Substitutions in a minibinder against the sarcosine oxidase gamma subunit

The target is the gamma subunit of sarcosine oxidase from Pseudomonadota.

Target sequence: MHDLIPITPLGGQAPRVDTVGAVTVTEVTDRALASVAARMGAEKAAGETLSKTIGAQAPAPSRLAGDTLSAFWTGPDQWMIEAPIDTHEDLAKQLVAAFGSTASATEQTDAWCRFDLSGPHLPQVMEILCPVDTHIWRGGEATRTSIDHLGCFLLCRDPQTFSVIGPRSSAGSLHHALLTACRAAL

Starting binder sequence: GLSEQEMVEAVQLFMFDQSEKVLEWIRSVIRKAGDSEEARRSLLRLAARYLSRRNYERLRRFLERS

Predicted structure:
Amino acid sequence: MHDLIPITPLGGQAPRVDTVGAVTVTEVTDRALASVAARMGAEKAAGETLSKTIGAQAPAPSRLAGDTLSAFWTGPDQWMIEAPIDTHEDLAKQLVAAFGSTASATEQTDAWCRFDLSGPHLPQVMEILCPVDTHIWRGGEATRTSIDHLGCFLLCRDPQTFSVIGPRSSAGSLHHALLTACRAAL
Amino acid sequence: GLSEQEMVEAVQLFMFDQSEKVLEWIRSVIRKAGDSEEARRSLLRLAARYLSRRNYERLRRFLERS
Repeated sequence: MHDLIPITPLGGQAPRVDTVGAVTVTEVTDRALASVAARMGAEKAAGETLSKTIGAQAPAPSRLAGDTLSAFWTGPDQWMIEAPIDTHEDLAKQLVAAFGSTASATEQTDAWCRFDLSGPHLPQVMEILCPVDTHIWRGGEATRTSIDHLGCFLLCRDPQTFSVIGPRSSAGSLHHALLTACRAAL
Repeated sequence: GLSEQEMVEAVQLFMFDQSEKVLEWIRSVIRKAGDSEEARRSLLRLAARYLSRRNYERLRRFLERS
């Protein structure tokens, strides 16, 4: 009998933590993700439900909001919701119940990998990685961008805390690109 | 017109989501701009740098239809 051993997106048994100068790049594996898309004609109701779910106004375009349950805008009438996995292993099911007929909810946890960058000078790192001008970012920004030809979400929690969320199957390439940019910029 | 950041965000959104809902959203962003004709031209100029020919033509045709 073989025990199932959880494998991180990078293929390890524990999340990676790497430091380049004063910046730390952390593989984040303890968050549940689910996508919510409002159904046609129910956009306002879905937005109101999202606001109740995260305890904050539903994120406007290019924004994130919330705390323990948080969300970021992924497109018109569409959001990704994040939650601690240890208390929300069935996040998508909870969202299906909460949104009812106003939105669809889709499990996303295993579709993505996430790396958090923390420390000073992150906009200089991002200049190497993507076309987004993050020098004016102050916290609460979220956007789709291309990093190493991968479709990613780039989130700014505050100027010294960025999250990069990319395709799980490409975690190695994404991680390498992030470290390479840190080494070049820092 | 649209700021550079607004244009980059729109082009990147379309790069990864070519749905009609995204196309309509981009059109609405352009219509809200102070000079919507210049906004459309500037967005398409930026799009030509980043999108495949096929996706650029889809975006251009959609926006010129309005």

All structures and binding effects described here are computed, not measured.

Step 1 applies p.Leu13Thr + p.Met15Lys to the starting binder and gives a predicted gain. In the binder's first helix, Thr13 rests against target Trp73 as leucine did, while Lys15 forms a hydrogen bond to target Ser146 where methionine had no steady partner. Binder Glu9 shifts its hydrogen bond from target Ser62 to Thr143, and binder Gln12 loses some contact, so the cause cannot be isolated. This design becomes the reference, the best so far, on which the next step is built and judged.

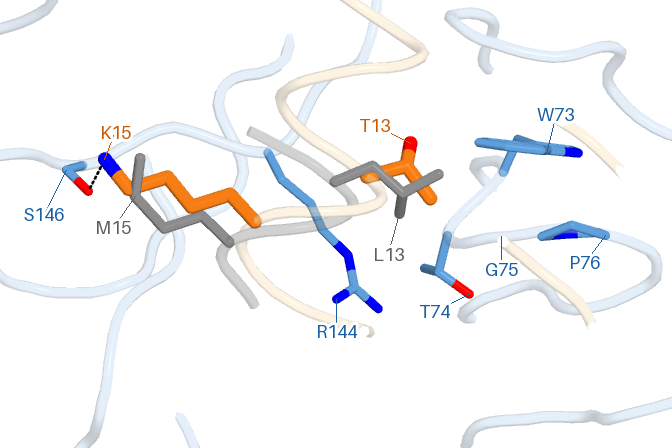
The p.Leu13Thr + p.Met15Lys sites near target Trp73 and Ser146, with old side chains gray, new ones orange and target residues blue. Throughout, dashed lines are the polar contacts of just the one model drawn; the text counts only contacts that most of the models share.

Step 2, p.Phe16Leu, brings a large predicted loss. Binder Phe16 lies against target Arg144, Thr145, Ser146 and Gly151, and its backbone hydrogen-bonds to Arg144. The variant cannot be placed reliably on the target. Leucine is also hydrophobic, so what it lacks is probably the ring's broad, flat surface.

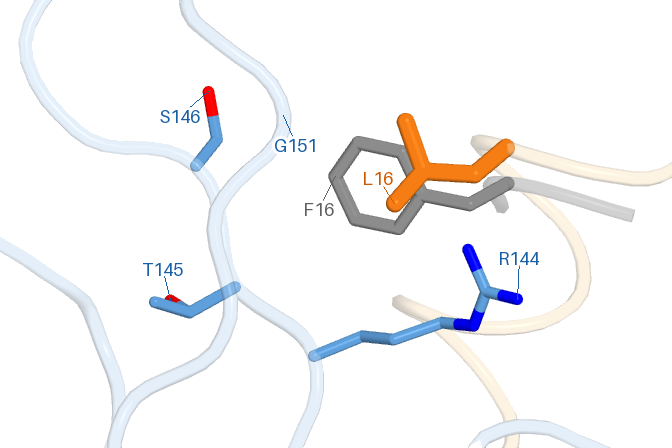
The p.Phe16Leu site beside target Arg144, Thr145, Ser146 and Gly151.

In step 3, p.Phe16Leu + p.Trp25Phe is predicted to bind far more weakly. Trp25, in the binder's second helix, covers target Pro61, Trp73 and Pro76, ring-shaped partners suited to a large aromatic group. The variant's position is uncertain, and since Leu16 alone gives a large loss, little can be learned about Phe25.

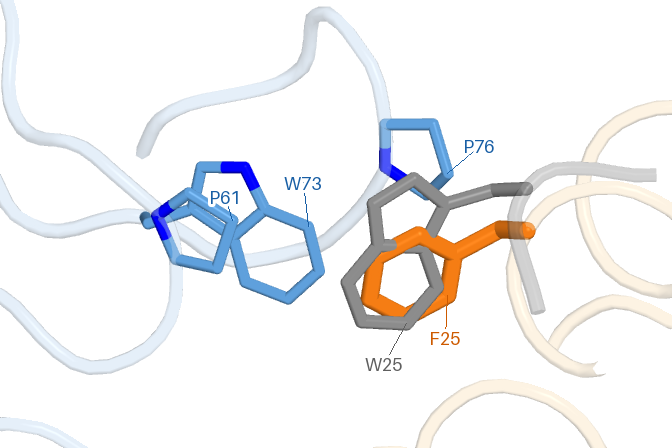
The p.Trp25Phe site with target Pro61, Trp73 and Pro76.

Step 4 tries p.Gln12Asn + p.Val22Ile, with a large predicted loss. Binder Gln12 hydrogen-bonds to target Thr145 and the Arg144 backbone, while binder Val22 touches target Pro76. Asparagine may be too short, or isoleucine too bulky, but there is no dependable model of the complex to tell which.

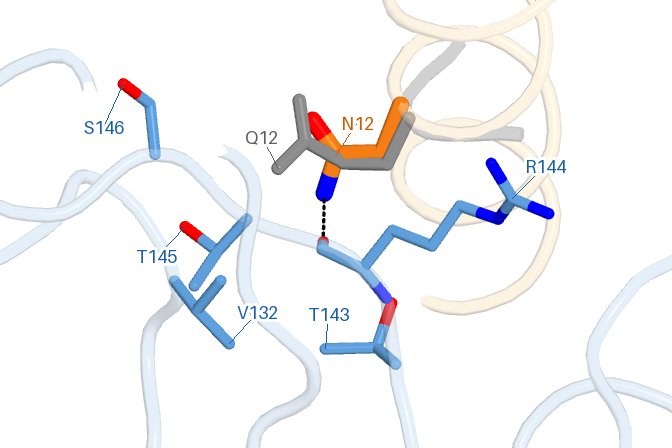
The p.Gln12Asn site near target Arg144 and Thr145.

With p.Gln12Asp + p.Asp17Val in step 5, predicted binding is again much weaker. Aspartate shortens binder residue 12 and adds a negative charge, while valine replaces a binder loop residue that only grazes target Arg144. Either could be responsible, and the new contacts cannot be assigned.

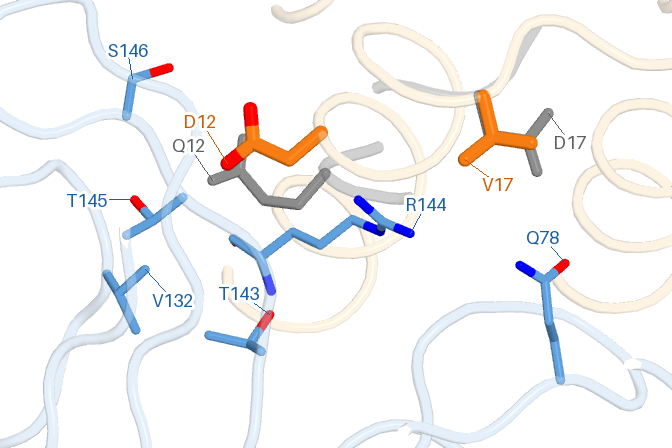
The p.Gln12Asp + p.Asp17Val sites with target Gln78, Arg144 and Thr145.

Step 6, p.Gln12His + p.Trp25Phe, produces a large predicted loss. No trustworthy bound arrangement emerges. A rigid histidine may not follow glutamine's path along target Arg144, and phenylalanine offers less surface than tryptophan to the patch around target Trp73.

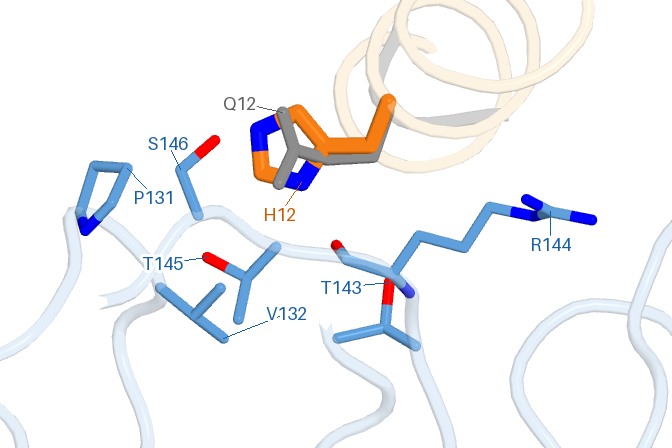
The p.Gln12His site near target Pro131, Arg144 and Thr145.

In step 7, p.Glu9Asp + p.Phe16Tyr is predicted to bind more weakly. Binder Glu9 lies along target Pro61, Ser62 and Trp73 and hydrogen-bonds to Thr143, which the shorter aspartate might not reach. Tyrosine keeps the ring at binder position 16 and adds a hydroxyl. The variant's placement is unreliable, and the two effects cannot be separated here.

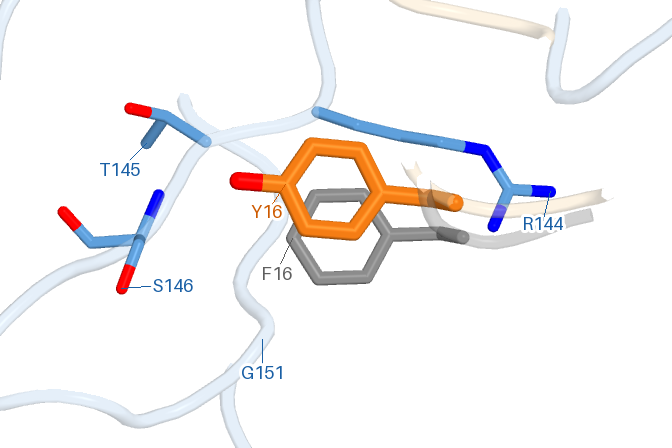
The p.Phe16Tyr site beside target Arg144, Ser146 and Gly151.

Step 8 makes p.Phe16Met alone, and the result is a predicted loss. Although its contacts are unresolved, flexible methionine seems an incomplete replacement for a flat ring against target Arg144 and Gly151. The step 1 design remains the reference.

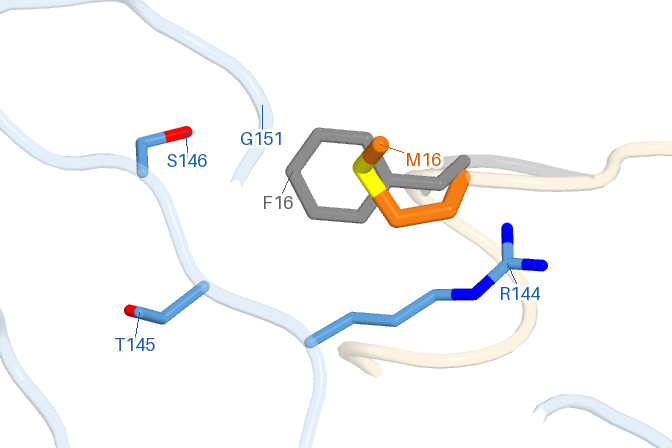
The p.Phe16Met variant overlaid on the earlier design's pose, with target Arg144, Thr145, Ser146 and Gly151.

For step 9, p.Lys15Leu + p.Trp25Tyr weakens predicted binding. Binder Leu15 cannot make lysine's hydrogen bond to target Ser146 and finds no steady contact. Binder Tyr25 still meets target Pro61, Trp73 and Pro76, but with a smaller ring. The cost could come from either site.

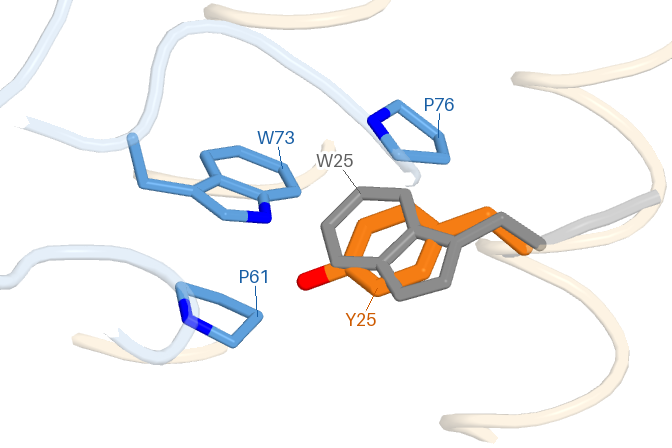
The p.Trp25Tyr site with target Pro61, Trp73 and Pro76.

Step 10, p.Glu9Thr + p.Gln12Met, yields a predicted gain and becomes the reference. Binder Thr9 stays against target Ser62 and Trp73 without the bond to Thr143. Binder Met12 gives up glutamine's hydrogen bonds and lies against target Pro131 and Arg144, and binder Lys15 loses its bond to target Ser146. Polar groups must shed water to bond at an interface, so nonpolar packing may be the better bargain here, though neither substitution is tested alone.

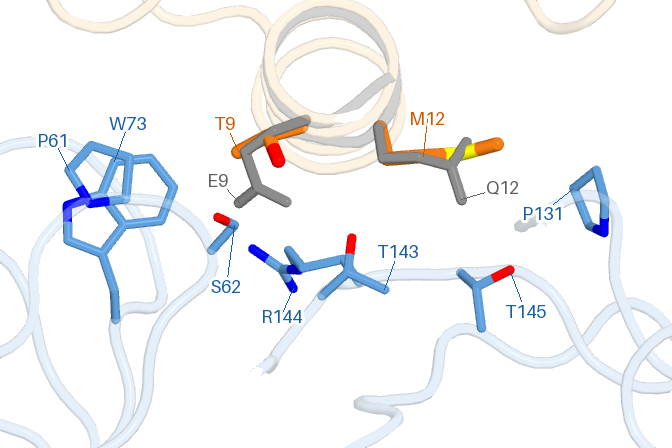
The p.Glu9Thr + p.Gln12Met sites among target Ser62, Trp73, Pro131 and Arg144.

In step 11, p.Val8Tyr + p.Gln18Pro is predicted to bind more tightly, and both substitutions are kept. Where valine touched only target Val132, binder Tyr8 spans target Pro131, Val132 and Thr145 and hydrogen-bonds to Thr145. Binder Thr9 gains a hydrogen bond to target Ser62, while binder Met12 leaves target Pro131. Tyrosine is the visible explanation, but binder Pro18, which like glutamine has no steady target contact, could help by stiffening its loop.

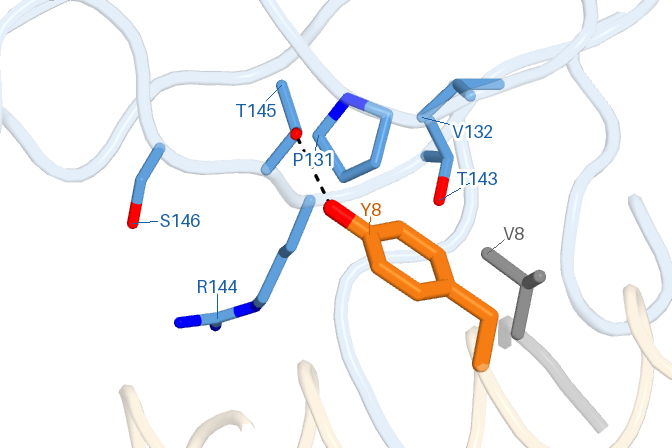
The p.Val8Tyr site near target Pro131, Val132 and Thr145.

Step 12 introduces p.Gln5Ala + p.Thr13Ser, for a predicted loss. Binder Ala5 loses a glancing contact with target Trp137. Binder Ser13 only brushes target Trp73 and Arg144, whereas threonine sat against Trp73. Threonine's extra methyl group may therefore supply useful packing.

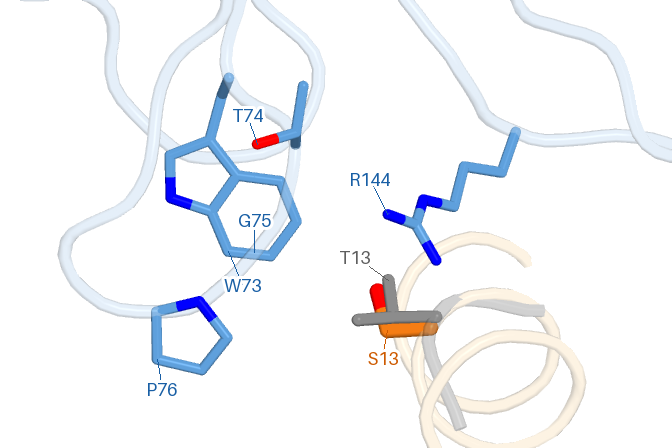
The p.Thr13Ser site near target Trp73 and Arg144.

With p.Tyr8His + p.Lys21Arg, the step 13 design is predicted to bind more weakly. Binder His8 keeps target Val132 and Thr145 as neighbors but loses Pro131 and the hydrogen bond. In the binder's second helix, Arg21 still touches target Pro76 but lacks lysine's salt bridge to target Asp77. Both changes may matter, and conserving a charge evidently need not conserve its pairing.

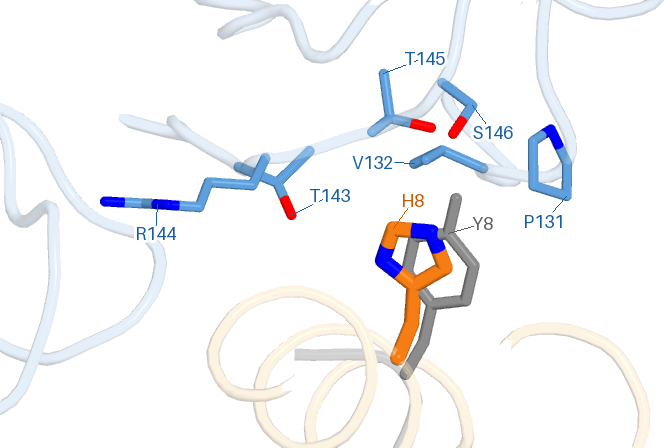
The p.Tyr8His site with target Pro131, Val132 and Thr145.

Step 14, p.Ala39Ser, leaves predicted binding essentially unchanged. This position in the binder's third helix has no steady target contact with either side chain, which probably explains the indifference. The reference keeps alanine.

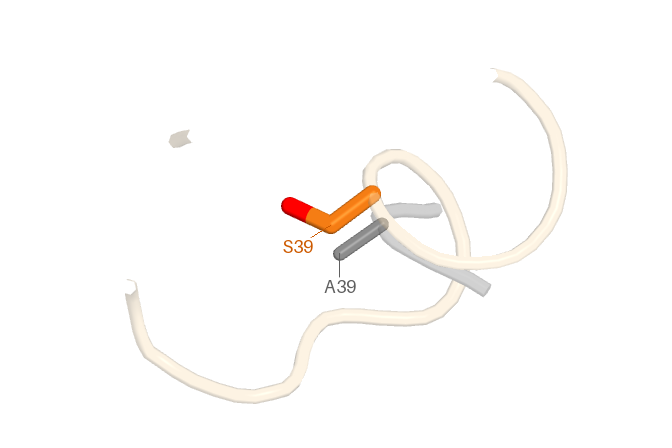
The p.Ala39Ser site, with no target residue near enough to draw.

Step 15 makes p.Phe16Tyr alone and gives a predicted gain, so it joins the reference. The ring still lies against target Arg144 and Gly151, and the residue adds a hydrogen bond to target Ser146, presumably through its hydroxyl. In hindsight, Asp9 may have caused the loss in step 7, although the surrounding binder residues have also changed since then.

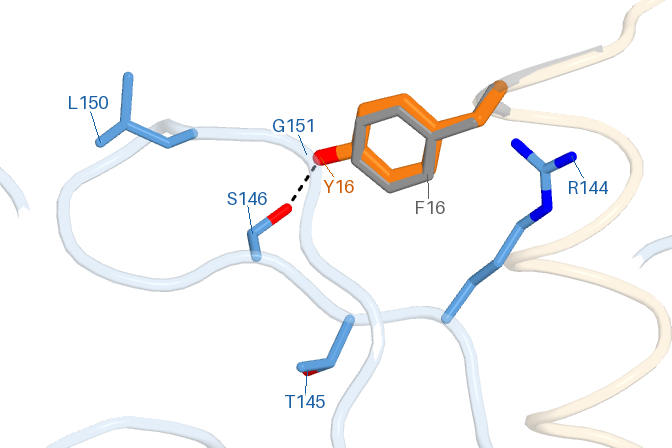
The p.Phe16Tyr site among target Arg144, Ser146, Leu150 and Gly151.

In step 16, p.Tyr8Phe + p.Tyr16Pro leads to a predicted loss. Binder Phe8 preserves the packing but has no hydroxyl for target Thr145. Binder Pro16 touches only target Arg144, losing Gly151 and the bond to Ser146. Proline also lacks a backbone amide hydrogen and may distort the end of the first helix.

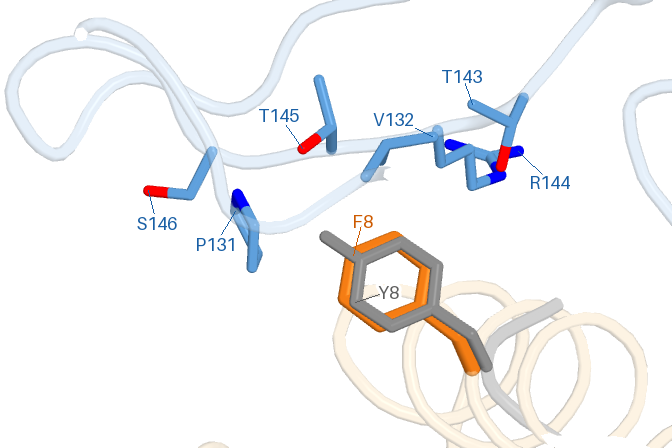
The p.Tyr8Phe site near target Pro131, Val132 and Thr145.

The best design overall is that of step 15, carrying p.Val8Tyr + p.Glu9Thr + p.Gln12Met + p.Leu13Thr + p.Met15Lys + p.Phe16Tyr + p.Gln18Pro. It is predicted to bind far more tightly than the starting binder, and its interface is modelled with confidence.

Final binder sequence: GLSEQEMYTAVMTFKYDPSEKVLEWIRSVIRKAGDSEEARRSLLRLAARYLSRRNYERLRRFLERS

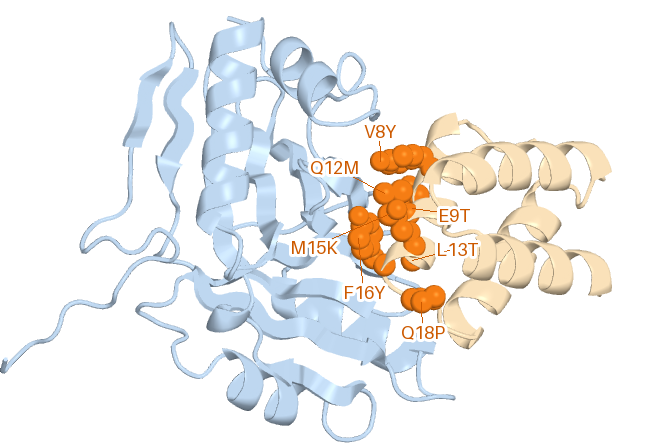
The whole final complex, with the target pale blue, the binder pale orange and side chains that differ from the start as orange spheres.

For this target, the predictions favor aromatic rings that can also hydrogen-bond at binder positions 8 and 16. Tyrosine suits both, meeting target Pro131, Val132 and Thr145 from the first and Arg144, Ser146 and Gly151 from the second. Between them, paired substitutions suggest a long, flexible methionine at 12 along target Arg144 and Thr145, and threonines at 9 and 13 against target Trp73, with the former bonding to target Ser62. In the binder's second helix, the favored design retains Trp25 over target Pro61, Trp73 and Pro76, Val22 against target Pro76, and Lys21 paired with target Asp77.

The predictions argue most directly against replacing the aromatic ring at binder position 16. With less certainty, because these substitutions come in pairs, they also disfavor asparagine, aspartate or histidine at 12, aspartate at 9, serine at 13, leucine at 15, arginine at 21, a smaller ring at 25, and removing the hydroxyl at 8.